# Minibinder design against a Kineosporia GAF domain-containing protein

Target sequence (possibly one domain of the protein): MCLRTAQRLNSPVALVSLVDEEGQALPGVFGLAEPWLTERWTPLTHSFCQHVVTSGAPFVVTNAHDDPLVAKNLAIMDLGVIAYAGVPLLSDGRVVGALCAIDHKPRVWTDEQVAELSVLSAEVSQQLGRLLRAN

Starting binder: QKVLPRFRIPDPDKNLVFFFFLFFEDGKYYVIILIIPLDGDDFSIKKYELTKKEFEEKPEELKKLQQ

Folding the sequences together gives this model.
Amino acid sequence: MCLRTAQRLNSPVALVSLVDEEGQALPGVFGLAEPWLTERWTPLTHSFCQHVVTSGAPFVVTNAHDDPLVAKNLAIMDLGVIAYAGVPLLSDGRVVGALCAIDHKPRVWTDEQVAELSVLSAEVSQQLGRLLRAN
Amino acid sequence: QKVLPRFRIPDPDKNLVFFFFLFFEDGKYYVIILIIPLDGDDFSIKKYELTKKEFEEKPEELKKLQQ
Repeated sequence: MCLRTAQRLNSPVALVSLVDEEGQALPGVFGLAEPWLTERWTPLTHSFCQHVVTSGAPFVVTNAHDDPLVAKNLAIMDLGVIAYAGVPLLSDGRVVGALCAIDHKPRVWTDEQVAELSVLSAEVSQQLGRLLRAN
Repeated sequence: QKVLPRFRIPDPDKNLVFFFFLFFEDGKYYVIILIIPLDGDDFSIKKYELTKKEFEEKPEELKKLQQ
């Protein structure tokens, strides 16, 4: 869960994000303010998680201002995303989103922290599979 | 597996938000319903097969699948 992720990563924000062609739904949120906490949706202009989906691999950013993929992303200003570590969420072997940890200041994410995100992401992916099969 | 229109439907009385993702796959119509409690970080997700008529209905009518 996002609270547990934020505690394990010692980050002010953690998200579960499901990404499509137009934006991201946020079924799990810890540490975001309004309007995002109520909306549970952003356009892709506000998503770093889209890059996890595109690559199928972890996306790790020490300082968003220095990363050419996200330096112009509106999440920097509107959500305060400066440091980001995100790992794939899977459904039926496809990457459908990301579990991520976010900091409002630059920080280096250790290999151990990224590995811990991957463990937590596998738990969320297993929960997705269980919920969808229960129908 | 093409994701067609998404519908966001808030339910303020239950402090929930619903997302409905409609799609057509293998000759059948489906909806995925994502249910997000706003006072927590847990969520529920369900998949239902729809008739063509249900697939064409208003999002508010699809909310009945959660009763």

All structures here were computed, so every effect on binding is a prediction rather than a measurement.

## 1. R6->K/R8->Y/D41->Q

Modelled with the target, the R6->K/R8->Y/D41->Q variant was seemingly a much weaker binder. In the binder's first strand, R6 had rested on target W41, while R8 had formed a salt bridge with target E39 and hydrogen bonds to the T38 and E39 backbone. Y8 only grazed that site, and neither K6 nor loop residue Q41 held a contact. Losing the charge pair plausibly contributed, and the starting design remained the template.

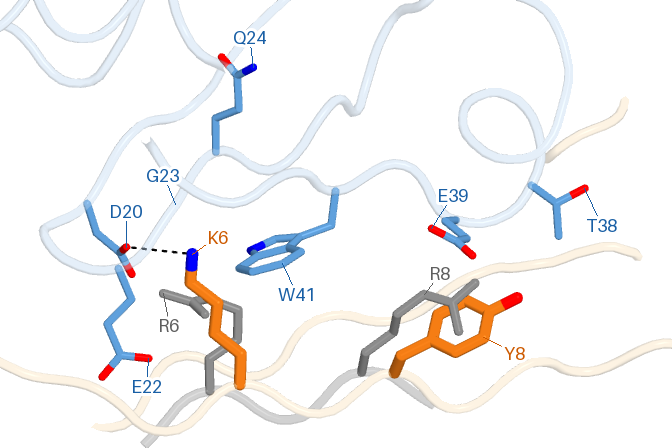
R8->Y and R6->K near target D20, E22, T38, E39 and W41, with old side chains gray, new ones orange and target residues blue. Throughout, dashed lines are the polar contacts of just the one model drawn; some don't hold up in repeat predictions, and the text doesn't count them.

## 2. F21->W/F43->W

F21->W/F43->W appeared beneficial to predicted binding. In the binder's second strand, F21 had only brushed target D20 and A25, whereas W21 hydrogen-bonded to D20 and packed against A25. Tryptophan's ring NH offers a donor that phenylalanine lacks. Loop residue W43 kept the old contacts with target P27 and L128. Neither mutation was tested alone, and both entered the template.

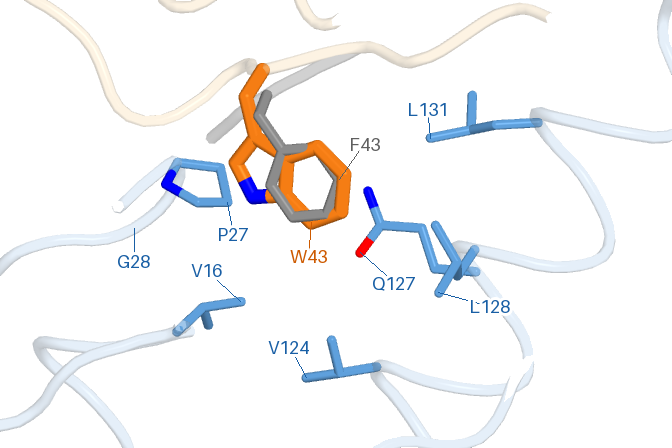
F43->W beside target V16, P27, L128 and L131.

## 3. L34->P

The predicted outcome of L34->P for target engagement was a large loss. L34, in the binder's third strand, had lain against target P27, and with proline no reliable complex emerged. Leucine's fit there may be hard to replace, and proline also lacks the backbone NH used in strand pairing.

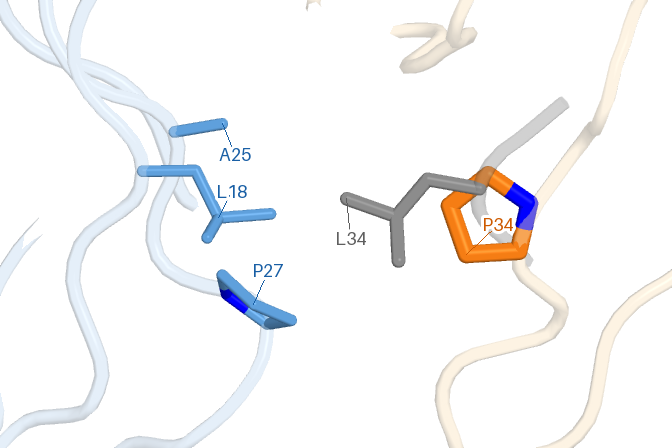
L34->P beside target L18, A25 and P27.

## 4. R8->G/Y48->F

Placed in the template, R8->G/Y48->F shifted predicted binding sharply for the worse. Glycine gave up all of R8's interactions with target T38 and E39, while F48, in the fourth strand, skimmed target N135 as tyrosine had. The binder moved: its L16, F18 and F20 found new contacts, but R6 left target W41 and F19 left target A25 and R40. This suggested that R8 helped fix the orientation.

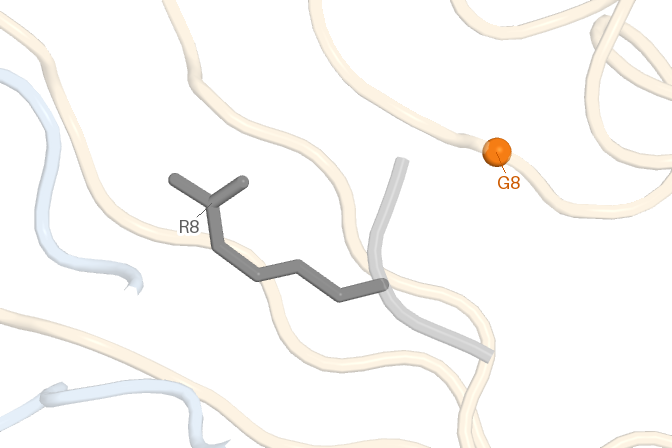
R8->G, with the old binder overlaid on the new pose and no target residue close enough to draw.

## 5. I36->A/I45->L

The modelled I36->A/I45->L variant was seemingly a weaker binder. In the third strand, alanine hardly reached target P27 and R40, which I36 had covered. In the fourth, I45 had spanned the target's helical L128, L131 and L132, but leucine retained only L131. The binder repositioned, gaining contacts through its K2 and V3 while losing some through R6 and R8. Poorer nonpolar packing at either site could explain the decline.

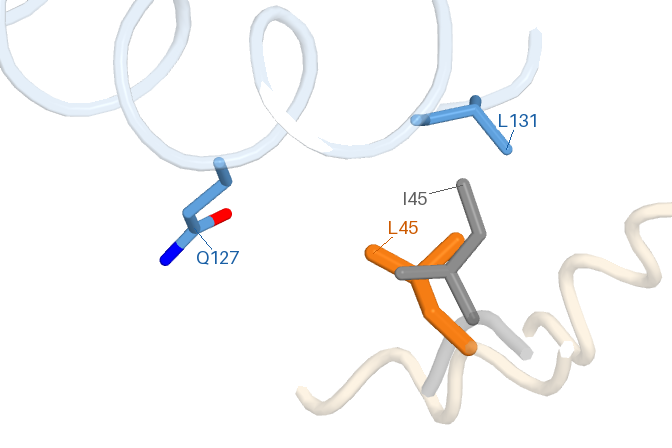
I45->L near target Q127 and L131, with the old binder overlaid on the new pose.

## 6. K47->R

K47->R appeared inconsequential for predicted binding. This fourth-strand position traded a backbone hydrogen bond with target N135 for a salt bridge with target D92. The exchange was apparently even, and the template kept lysine.

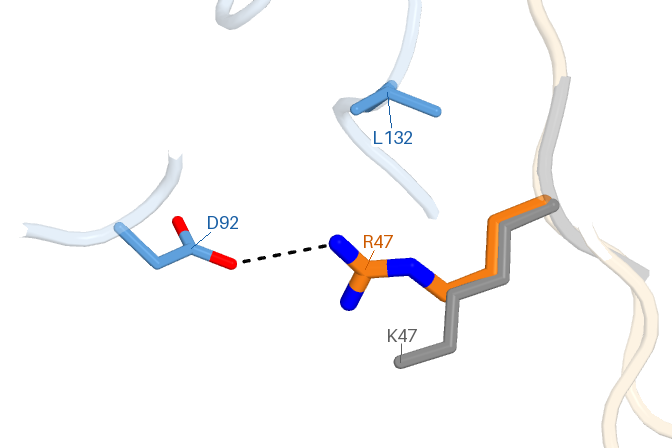
K47->R near target D92 and L132.

## 7. L34->F/L38->A/K46->M

For L34->F/L38->A/K46->M, the computed outcome was a severe loss of engagement. No dependable binding geometry was found. Binder L34 had contacted target P27, loop residue L38 had contacted target T38 and R40, and fourth-strand K46 had merely grazed target L132. A bulky ring at 34 or lost packing at 38 could have been responsible.

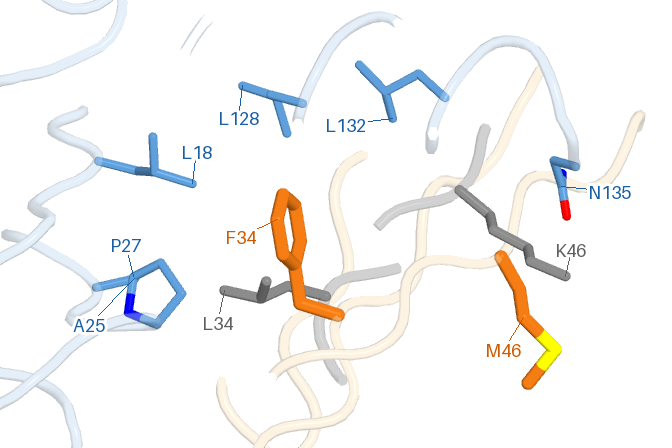
L34->F and K46->M near target A25, P27, L128 and L132.

## 8. W21->M/I36->W

Introducing W21->M/I36->W moved predicted binding strongly in the unfavorable direction. The complex could not be modelled with confidence. Methionine cannot supply binder W21's hydrogen bond to target D20, and tryptophan may have been too large for I36's place against target P27 and R40. The two effects were not separated.

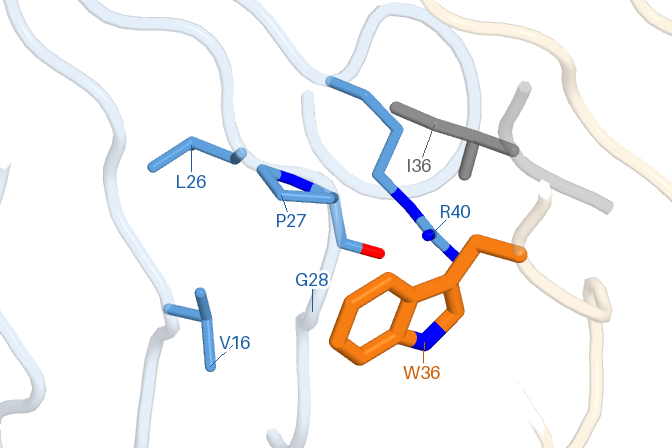
I36->W beside target L26, P27, G28 and R40.

## 9. K58->L

In the modelled complex, the K58->L variant was seemingly a stronger binder. Neither residue at this position in the binder's helix held a target contact, so the interface did not explain the gain. Leucine may have stabilized the binder's own fold. L58 joined the template.

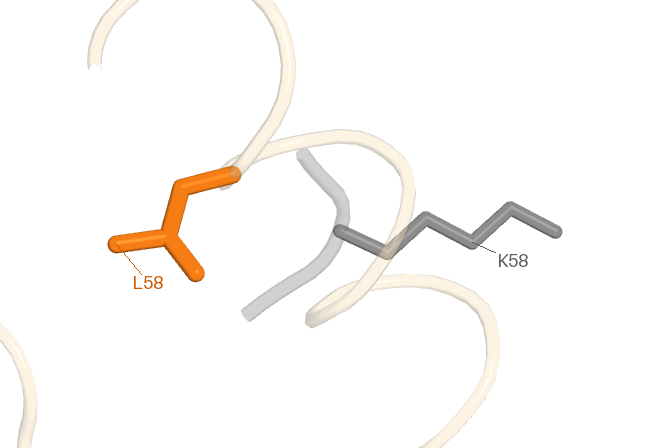
K58->L, with no target residue close enough to draw.

## 10. Q1->M/E60->K

Q1->M/E60->K appeared to matter little for predicted binding. The binder's N terminus lost a faint touch on target R94, and the charge reversal in its helix involved no steady contact before or after. Neither mutation was kept.

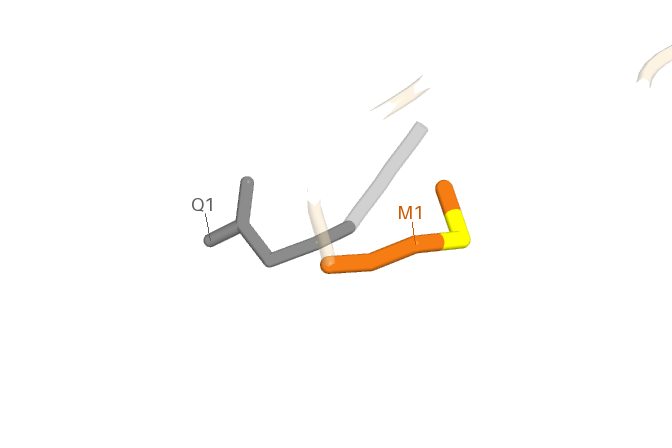
Q1->M, with no target residue close enough to draw.

## 11. D41->N

The predicted outcome of D41->N was essentially no change in engagement. This binder loop position had no lasting contact as either acid or amide. Elsewhere, binder R8 exchanged its hydrogen bond to the target T38 backbone for packing on target W41, and binder I32 reached target L132. The template stayed as it was.

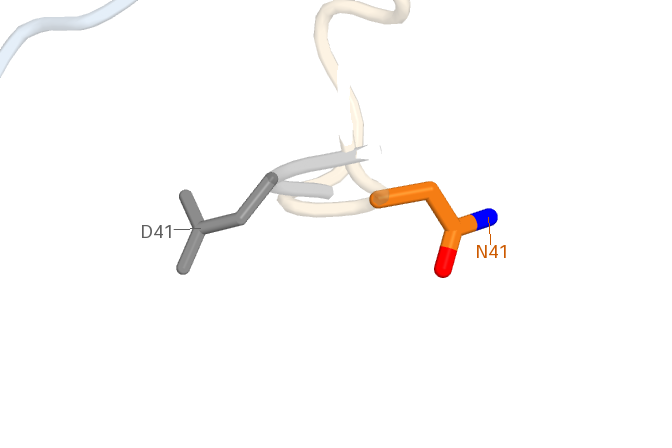
D41->N, with no target residue near enough to show.

## 12. L38->I

In the template, L38->I shifted predicted binding unfavorably. Isoleucine in this binder loop still packed against target T38, but a backbone hydrogen bond replaced its packing on target R40. Binder F19 also lost R40, and R8 rearranged as in variant 11. Branching nearer the backbone may have left isoleucine less able to cover the arginine's aliphatic stem.

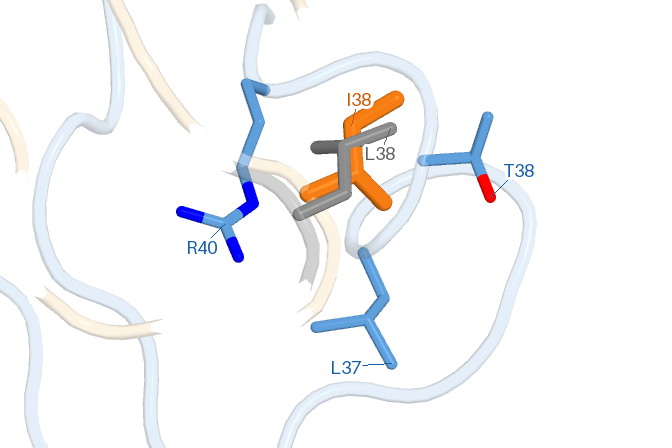
L38->I beside target L37, T38 and R40.

## 13. Q1->M/P5->F/D41->N

The Q1->M/P5->F/D41->N variant, once modelled, was seemingly a tighter binder. M1 grazed target R94 as glutamine had, and neither first-strand F5 nor N41 held a contact. However, binder R6 gained packing against target D20 and E22, and R8 again traded the target T38 bond for W41. Replacing proline may have regularized the strand beside R6, although that mutation was never isolated. All three entered the template.

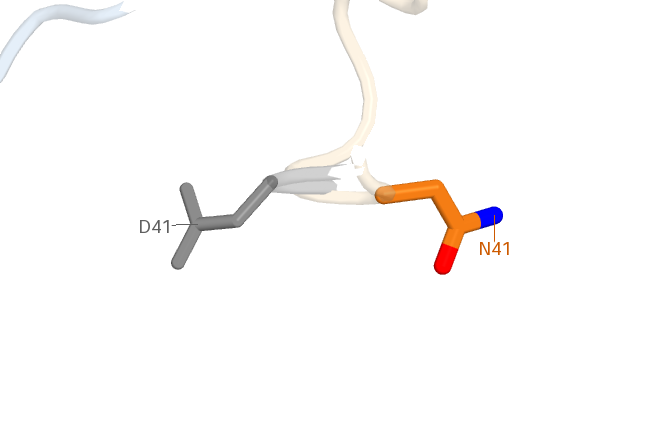
D41->N from this variant, with no target residue close enough to draw.

## 14. L34->H

L34->H appeared highly detrimental to predicted binding. With a polar ring replacing the binder leucine that lay on target P27, no credible complex was obtained. Taken with the proline and phenylalanine variants, this pointed to a need for leucine's shape and nonpolar character.

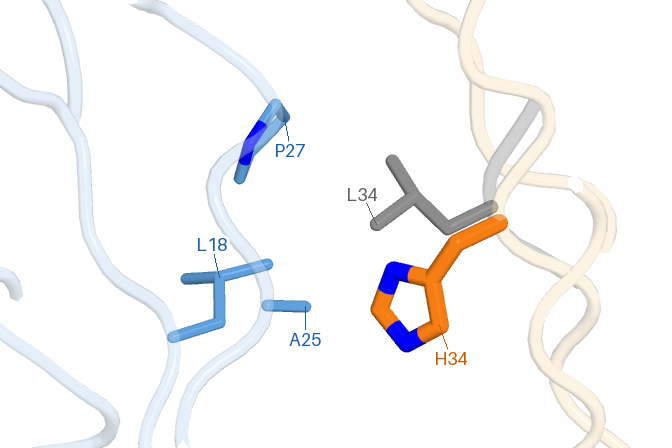
L34->H beside target L18, A25 and P27.

## 15. R8->E/L34->Y/W43->I

The computed result of R8->E/L34->Y/W43->I was a large loss of engagement. The binder had no reliable placement. Glutamate put a like charge where R8 had paired with target E39, tyrosine replaced the leucine on target P27, and isoleucine shrank the side chain bridging target P27 and L128. Any of these could have contributed.

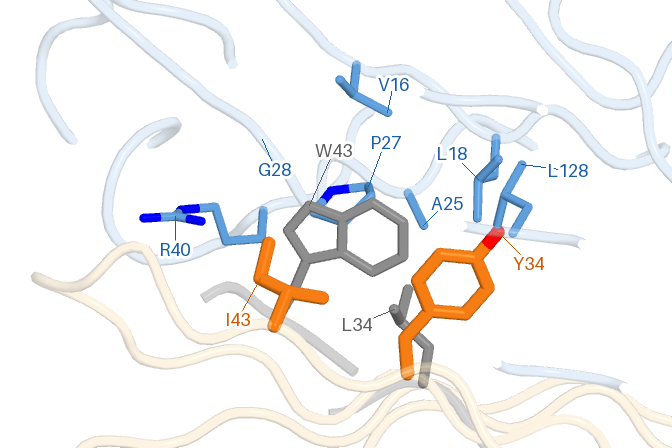
W43->I and L34->Y near target A25, P27, R40 and L128, with the variant overlaid on the earlier design's pose.

## 16. K2->E

Placed in the template, K2->E left predicted binding about where it was. Neither charge at this N-terminal binder position engaged the target. Binder F19 lost its packing on target R40 without evident cost, and the mutation was not retained.

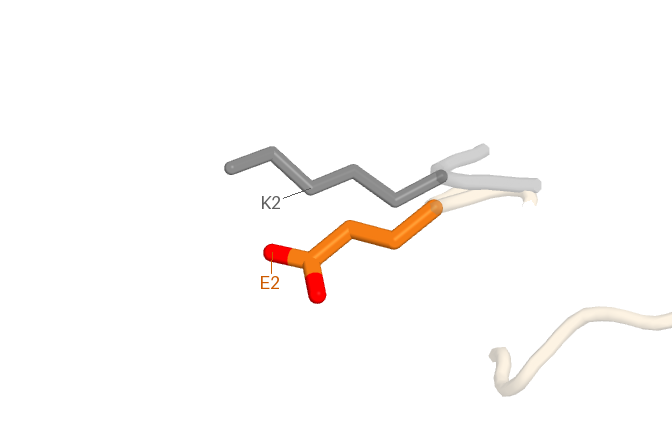
K2->E, with no target residue close enough to draw.

## 17. P37->D/L50->Y

The modelled P37->D/L50->Y variant was seemingly no different as a binder. Third-strand position 37 lost a marginal contact with target R40, and loop position 50 had no steady contact either way. Binder N41 gained hydrogen bonds to target R40 and the V29 backbone, and binder I32 met target L132. These brought no net benefit, so the template was unchanged.

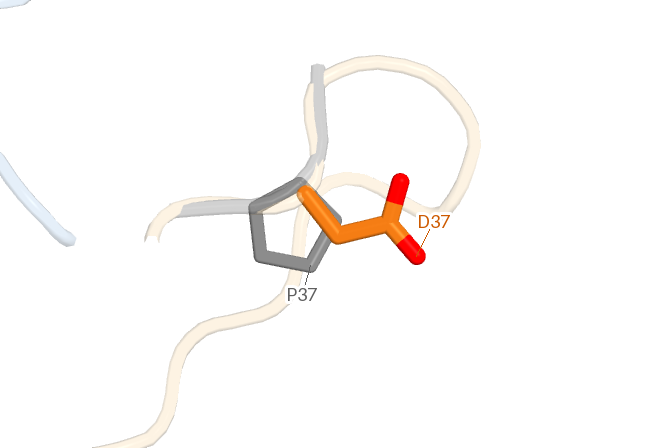
P37->D, with no target residue close enough to draw.

## 18. K2->E/P12->K/E61->A

K2->E/P12->K/E61->A appeared neutral for predicted binding. The binder's two loop positions and helix position 61 had no steady target contacts before or after, which probably explained the tolerance. None was carried forward.

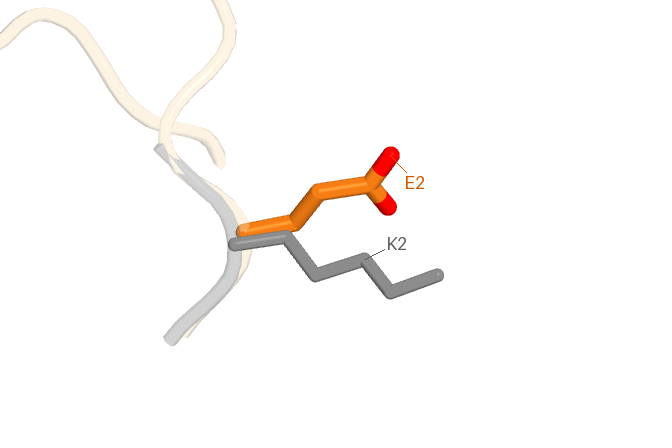
K2->E from this variant, with no target residue near enough to show.

## 19. Y48->I

The predicted outcome of Y48->I was no appreciable change in engagement. Isoleucine gave up this fourth-strand residue's light touch on target N135, which apparently contributed little. The template kept tyrosine.

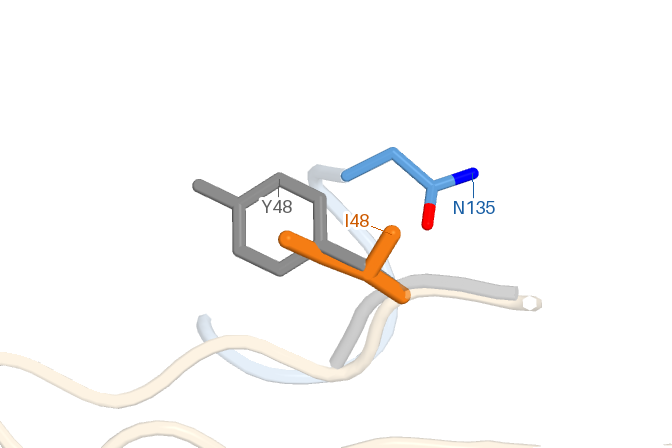
Y48->I near target N135.

## The best design and what the target favors

Variant 13 was the best overall. It carried Q1->M/P5->F/F21->W/D41->N/F43->W/K58->L, and was predicted to bind far better than the starting design, with a confidently modelled interface.

Final binder: MKVLFRFRIPDPDKNLVFFFWLFFEDGKYYVIILIIPLDGNDWSIKKYELTKKEFEELPEELKKLQQ

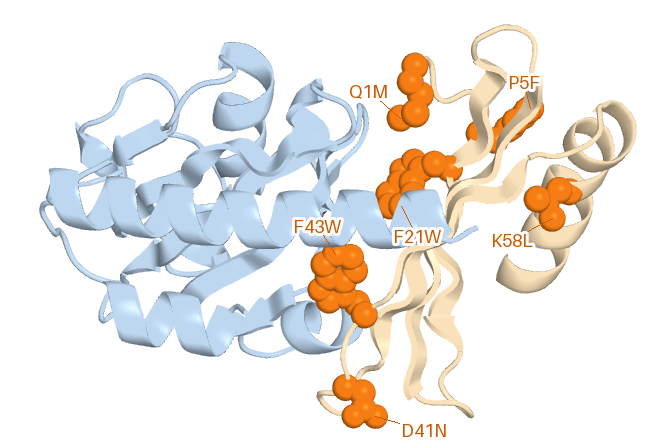
The final complex, with the target pale blue, the binder pale orange and side chains that differ from the start as orange spheres.

The predictions favored a nonpolar center fitted around target P27, using binder L34, I36 and W43. Beside it, binder W43 and I45 covered the target's helical leucines, L38 lay against target T38 and R40, and F19 contacted target A25, R40 and W41. Shape seemed to matter as much as hydrophobicity, since even isoleucine at binder position 38 fared worse than leucine.

Around that center, the models favored complementary polar groups. Binder R8 formed a salt bridge with target E39, R6 with target D20 and E22, and E25 with target R94, though E25 was never varied. Binder W21 combined a hydrogen bond to target D20 with packing on A25. Away from the interface, the predictions favored leucine at binder position 58 and the combination of M1, F5 and N41, perhaps through effects on the fold.

The predictions argued most strongly against proline or aromatic rings at binder position 34 and against removing the arginine at position 8. Shrinking or enlarging I36 also looked risky. For positions 8 and 36, that evidence came only from variants with several mutations.